# Minibinder variants against a Xylariomycetidae cell wall protein

Target, a cell wall protein from Xylariomycetidae (possibly a single domain): MYAYRMLITTLMVAGAAVTSARSIAPRQFLQDGLACNIARLKIVGALGDTEDSIGQIQDTAVQNAATTGLQKAQGGVKTIAKAIVAGDAPPAAARDQVEAGLTAMGNALSGADTSDQAVVDAQESLDDATQAGQDVVSEC

Starting binder: SVEAEFYDDIEKNDPEYAEFARAFLKGVEYTDEQYREFFEDFQEYLRRRARRRARRRARRRAQ

Co-folded model of the target and the binder:
Amino acid sequence: MYAYRMLITTLMVAGAAVTSARSIAPRQFLQDGLACNIARLKIVGALGDTEDSIGQIQDTAVQNAATTGLQKAQGGVKTIAKAIVAGDAPPAAARDQVEAGLTAMGNALSGADTSDQAVVDAQESLDDATQAGQDVVSEC
Amino acid sequence: SVEAEFYDDIEKNDPEYAEFARAFLKGVEYTDEQYREFFEDFQEYLRRRARRRARRRARRRAQ
């Protein structure tokens, strides 16, 4: 359930750990991250797929709750992307925002009627984000 | 180039995702072997994602 927070924390710590052993440059974080950044892009892609499915959920209360969590997670990822481009460590608040967003989506979808295919599709893409997060741990 | 076609293909299907791809991969250096290995893997993921997205769009239009 909280594997995403561990994955995000691991990513940030891995970047910080490089600084503890070396006079570290931001570019080292980006270079170590070809596979890492591809894995992060898979998470972003899974969130986009989740957005598409959430928009088709028939239960408007579920759709509304899931959309709020989705927007929070997407905002956090965008903040992280800006930090990566600037060569900075992503802020802890952005990491927490992504985790809170994913948790809110999971909670909204876990209570939803799975006879609605859009709910099933959203759950699948959210699981895809978790799997890509495991790739992030192994590659970052 | 292959890299330019890669971003153009993403942008055709999902312009916002292309923006993230450009940001995350900007300035990243890699060997020819790393590029080939990770490009093939990521391209397969993108094809699968595009098929899922097209299928969902088709369902929505049929409603």
């Amino acid at each position: 359930m909280y594997a995403y927070r561990m994955l995000i924390t691991t990513l940030m710590v891995a970047g910080a750990a490089v600084t503890s052993a070396r006079s570290i440059a931001p570019r080292q974080f980006l270079q170590d991250g070809l596979a890492c950044n591809i894995a992060r892009l898979k998470i972003v892609g899974a969130l986009g797929d989740t957005e598409d499915s959430i928009g088709q959920i028939q239960d408007t209360a579920v759709q509304n709750a899931a959309t709020t969590g989705l927007q929070k997670a997407q905002g956090g990822v965008k903040t992280i992307a800006k930090a990566i481009v600037a060569g900075d460590a992503p802020p802890a608040a952005a990491r927490d925002q992504v985790e809170a967003g994913l948790t809110a989506m999971g909670n909204a979808l876990s209570g939803a009627d799975t006879s609605d295919q859009a709910v099933v599709d959203a759950q699948e893409s959210l699981d895809d984000a978790t799997q890509a997060g495991q790739d992030v741990v192994s590659e970052c | 180039s292959v890299e330019a076609e890669f971003y153009d293909d993403i942008e055709k299907n999902d312009p916002e995702y292309a923006e993230f791809a450009r940001a995350f991969l900007k300035g990243v250096e890699y060997t020819d072997e790393q590029y080939r290995e990770f490009f093939e893997d990521f391209q397969e993921y993108l094809r699968r994602r595009a098929r899922r997205r097209a299928r969902r769009r088709a369902r929505r239009r049929a409603q």

All structures and binding outcomes here were computed, and none was measured in an experiment.

## Binder helix 2 and the face around target L41

The first variant combined A to R at position 21, L to I at 25 and E to Y at 29. Binder A21 and L25 had rested against target L41, while loop residue E29 grazed Q31. Predicted binding deteriorated sharply from the starting design. No reliable pose emerged. Arginine may have crowded L41, but the mutations were not separated.

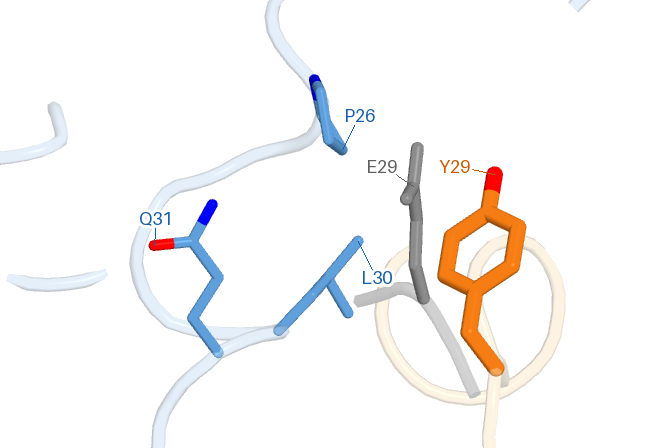
E to Y at position 29 near target P26, L30 and Q31, with the old side chain gray, the new one orange and target residues blue. In every panel, a dashed line is a polar contact in that particular model; only those that persist from model to model count as bonds in the text.

Y to D at position 17 replaced a ring that lay against target L41, V44 and G45 and hydrogen-bonded to the L41 backbone. The variant was predicted to engage the target less strongly than the starting design. The pose shifted and D17 formed a salt bridge with target K78, which probably could not repay the lost nonpolar contact.

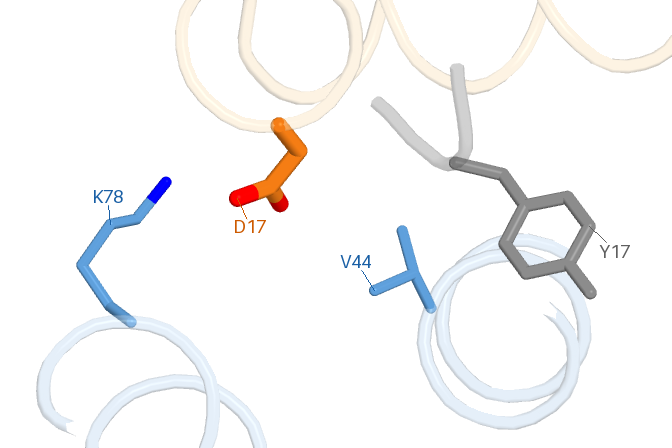
Y to D at position 17, with target V44 and K78.

F to Y at position 20 added a hydroxyl to a ring touching target V44 and A81. Binding was predicted to weaken, so the starting design stayed. Y20 kept the same partners, suggesting that a polar group was costly on this greasy patch.

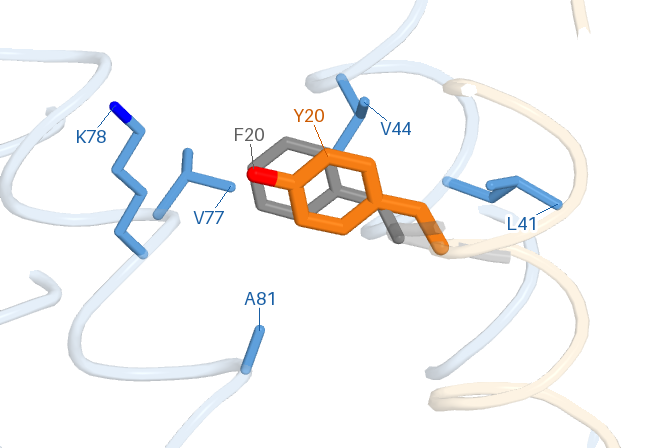
F to Y at position 20, with target V44, V77, K78 and A81.

## Binder helix 3 and its neighbors

Next came L to N at position 25, Q to D at 34 and Y to H at 45. Binder L25 had contacted target L41, Q34 had brushed L34, and Y45 had leaned on K42 and hydrogen-bonded to its backbone. This was likely a better binder, and it became the best design so far. In a shifted pose, N25 hydrogen-bonded to target N37, D34 met L34, and H45 lay against K42 and G45. Binder F20 left A81 and reached target L7 and I8. No single mutation could be credited.

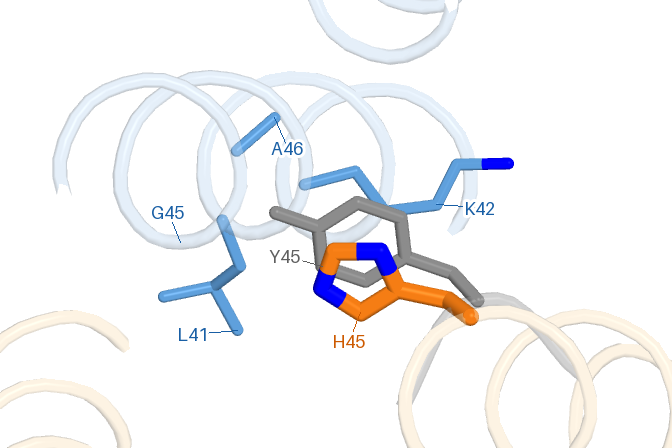
Y to H at position 45, with target L41, K42, G45 and A46.

Another variant carried V to L at position 28, F to W at 42 and R to N at 55. Binder V28 had touched target L30, F42 had covered I38, L41 and K42, and R55 had formed salt bridges with D121 and E124. Computed binding fell far below the best design so far, with no dependable placement. Crowding by tryptophan or the loss of charge pairing could have contributed.

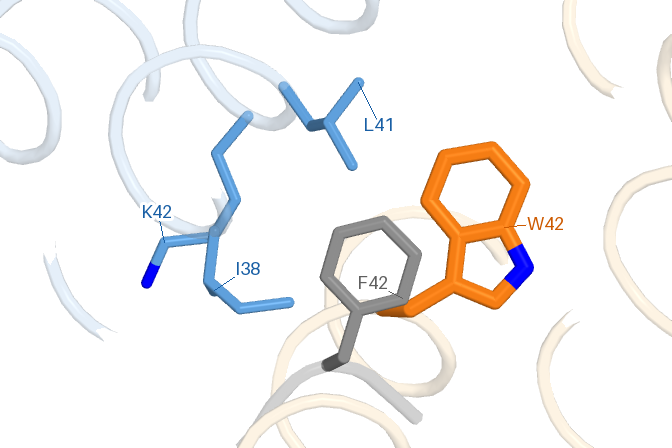
F to W at position 42, with target I38, L41 and K42.

R to F at position 57 changed a helix 3 residue with no lasting target contact. The variant was predicted to engage the target more strongly and was carried forward. F57 made no lasting contact either, although binder Y30 gained a hydrogen bond to the backbone of target D32. The contacts did not explain how the mutation helped.

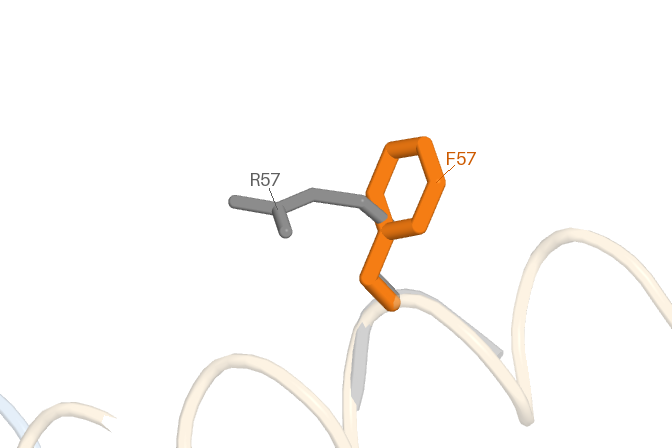
R to F at position 57, with no target residue near enough to draw.

## Contacts across the binder's helices

F to L at position 6, E to G at 19 and R to L at 59 were introduced together. Binder F6 had touched target I38, and E19 had touched I8. R59 had hydrogen-bonded to target Q56 and paired with D121. Binding was predicted to weaken greatly, and the pose became uncertain. Glycine may have loosened helix 2, and leucine could not replace arginine's polar bonds.

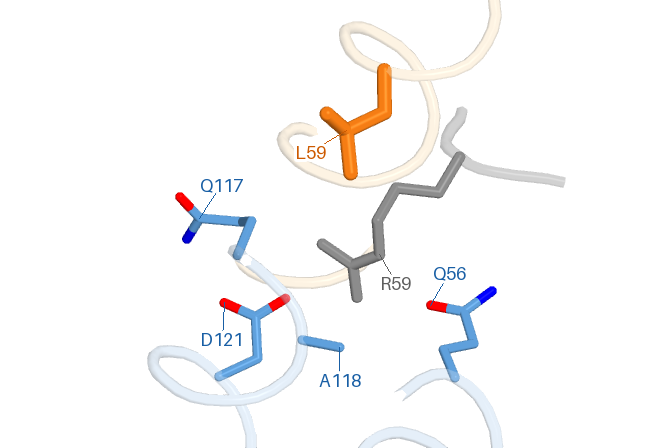
R to L at position 59, with target Q56, Q117, A118 and D121.

The next variant had E to F at position 16, F to L at 20 and R to L at 49. Binder E16 had paired with target R5, F20 had nestled among L7, I8, L11, L41 and V44, and R49 had hydrogen-bonded to the G45 backbone. It was likely a much poorer binder than the best design so far. No credible complex formed, perhaps because polar bonds and a well-surrounded ring disappeared together.

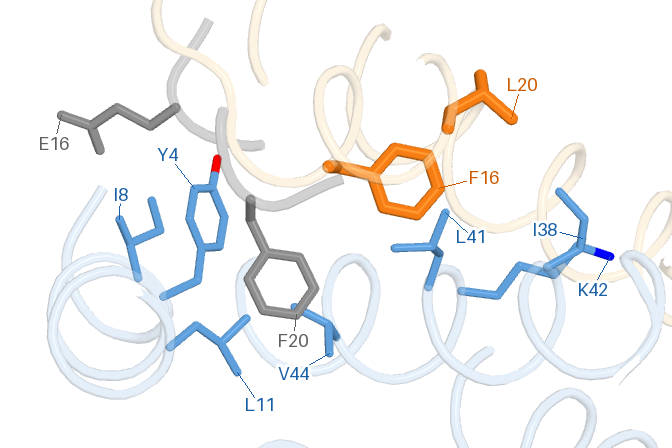
F to L at position 20 and E to F at 16, with target Y4, I8, L11, L41 and V44.

F to L at position 38 shrank a helix 3 side chain that had contacted target L34, A35 and I38. Predicted binding improved, making this the best design so far. L38 touched only L34, and the pose shifted. Binder F20 reached target V77 and K78, while binder E16 and Y17 left target R5 and Y4. The smaller residue may have let helix 2 settle better, even though E16 now approached the like-charged target E51.

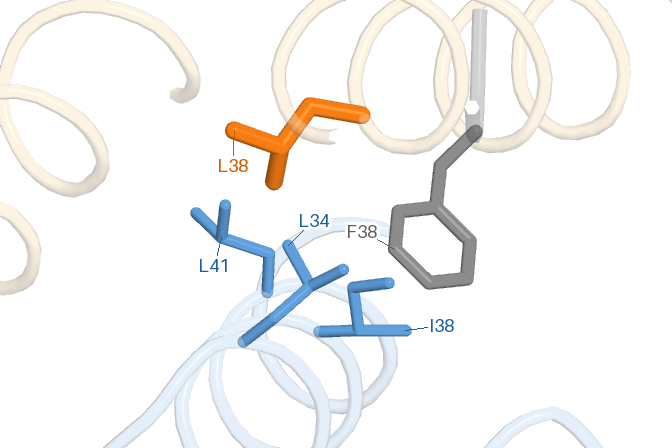
F to L at position 38, with target L34, I38 and L41.

F to H at position 24 came with N to K at 25 and R to H at 53. Binder F24 had sat among target R40, L41, V44, A81 and I84, N25 had skimmed N37, and R53 had paired with D52. The variant was predicted to engage the target far less strongly than the best design so far. It found no trustworthy pose. Polar histidine plausibly suited the largely hydrophobic pocket poorly, though it was not tested alone.

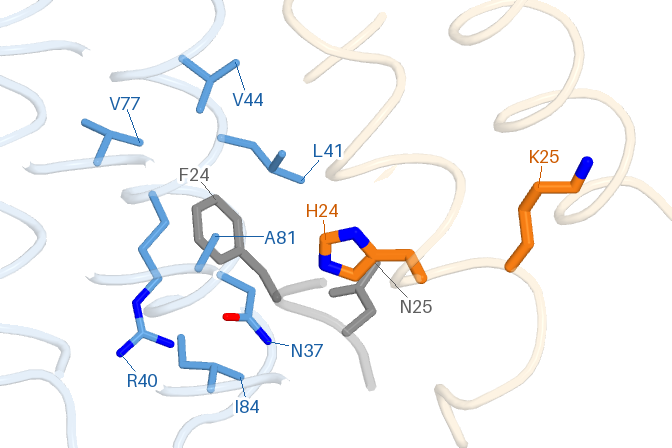
F to H at position 24 and N to K at 25, with target N37, R40, L41, V44, A81 and I84.

## The target's charged surface

R to Q at position 52 removed the binder's salt bridges from that position to target D49, E124 and D128. Binding was expected to stay about the same, and the mutation was not kept. Q52 lay against target D121 and hydrogen-bonded to its backbone, possibly offsetting the loss.

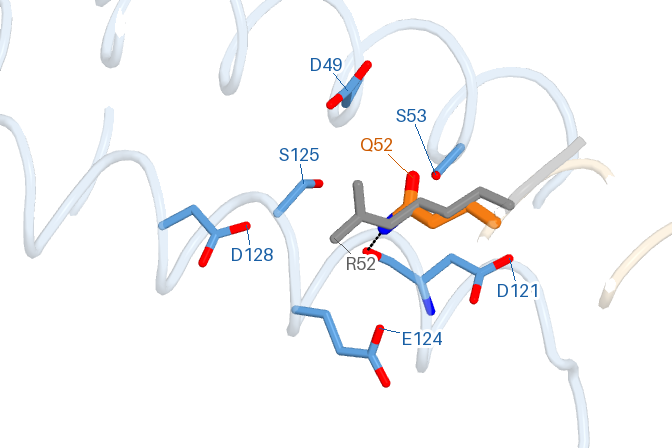
R to Q at position 52, with target D49, D121, E124 and D128.

R to M at position 52 gave up the same salt bridges. This variant was likely on par with the best design so far and was also set aside. M52 touched target D49, D121 and S125. With glutamine and methionine both tolerated, the charge appeared dispensable here, perhaps because nearby binder arginines still served the acidic patch.

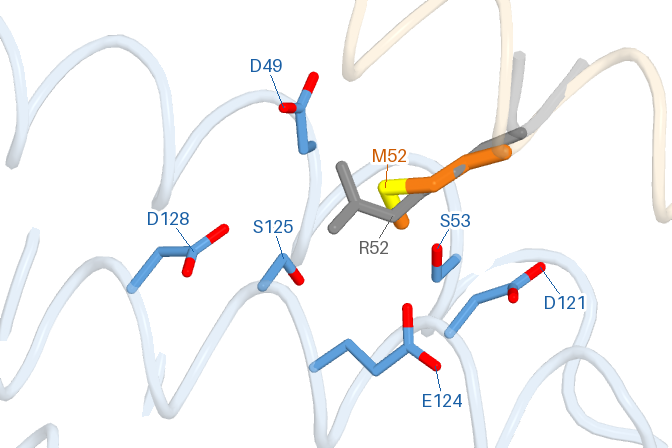
R to M at position 52, with target D49, D121, S125 and D128.

D to E at position 41 lengthened a binder side chain resting on target I38. Modelled binding held steady, and D41 was retained. E41 also reached target K42, but binder E37 lost contact with I38, apparently an even trade.

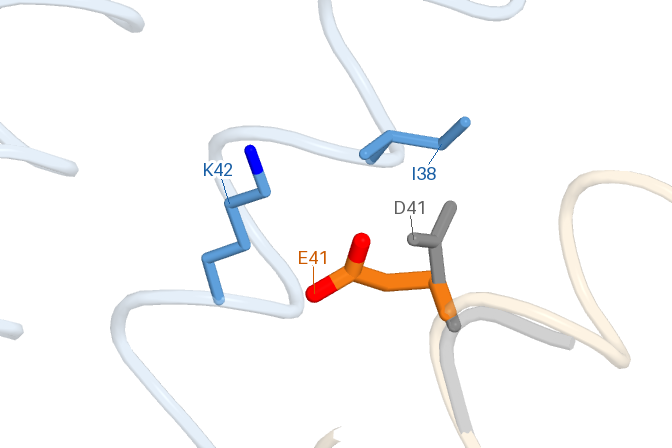
D to E at position 41, with target I38 and K42.

## Around the end of binder helix 2

A to M at position 23 enlarged a residue lying against target A81. The variant was predicted to engage the target much less strongly than the best design so far. M23 instead met target L11 and M12 in a shifted pose, and binder F20 lost V77 and K78. Methionine probably did not fit where alanine had.

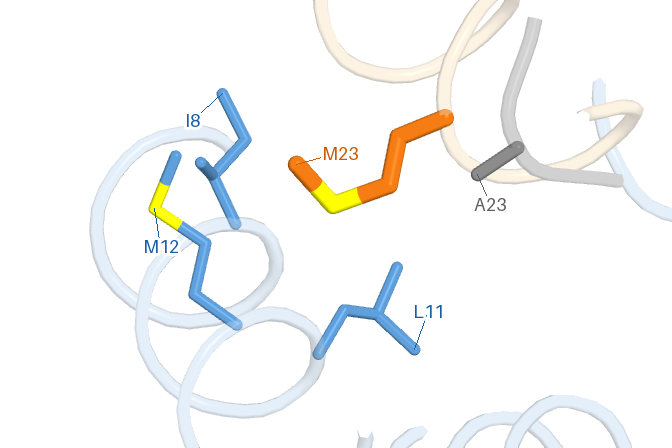
A to M at position 23, with target I8, L11 and M12.

A to L at position 23 was combined with D to W at 41 and R to L at 59. These binder residues had touched target A81, I38 and Q117, respectively. Binding was predicted to weaken greatly, and no convincing pose remained. Bulk at position 23 was again a suspect, but the other mutations could have shared the blame.

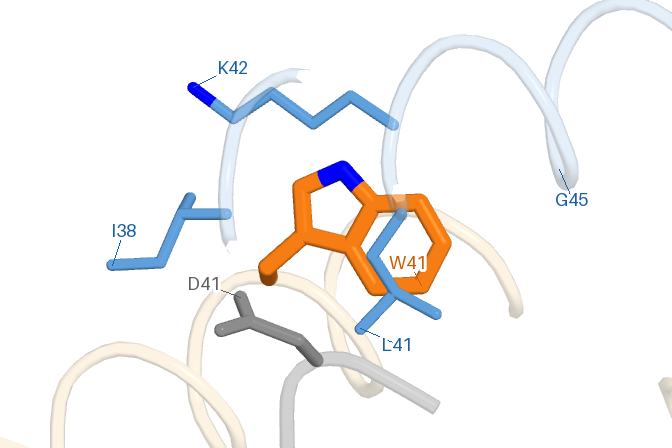
D to W at position 41, with target I38, L41, K42 and G45.

N to S at position 25 shortened a binder residue that only grazed target N37. The result was likely a far poorer binder than the best design so far. S25 had no stable target contact, and binder F20 lost V77 and K78 as the pose moved back toward the target's N-terminus. So light a contact did not explain the drop, though asparagine may have shaped the helix end.

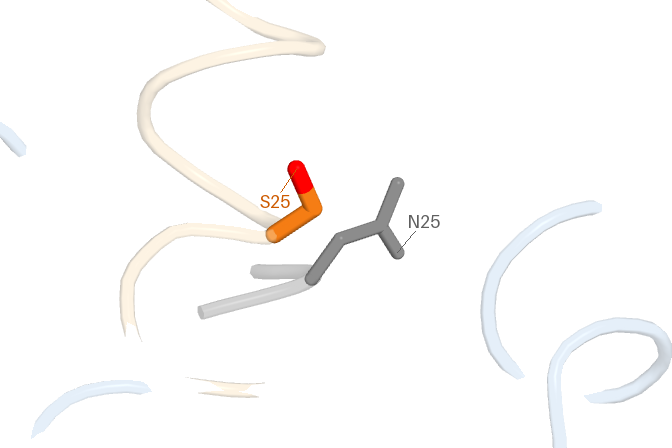
N to S at position 25, with no target residue near enough to draw.

## What the target wants from a binder

The best design overall carried L to N at position 25, Q to D at 34, F to L at 38, Y to H at 45 and R to F at 57. It was predicted to bind far better than the start, with a confidently modelled interface.

Final binder: SVEAEFYDDIEKNDPEYAEFARAFNKGVEYTDEDYRELFEDFQEHLRRRARRRARRFARRRAQ

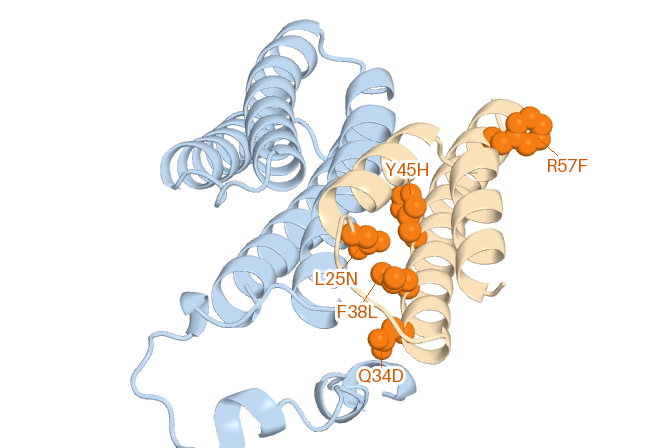
The final complex, with the target pale blue, the binder pale orange and mutated side chains as orange spheres.

The predictions favored an aromatic face on binder helix 2, with Y17, F20 and F24 covering the target's nonpolar surface around L41, V44, A81 and I84. They favored small alanine at 23 against target A81, asparagine over serine at 25, and leucine over phenylalanine at 38 beside target L34. Phenylalanine at 57 helped without a lasting contact.

Binder R48, R53, R55 and R56 paired with target D52, D121, E124 and D128, although neighboring position 52 tolerated neutral side chains and position 41 accepted either acid. The predictions argued against aspartate at 17, an added hydroxyl at 20 and bulk at 23. Changes to A21, F24 and F42 also warranted caution, but the evidence there came only from combined mutations.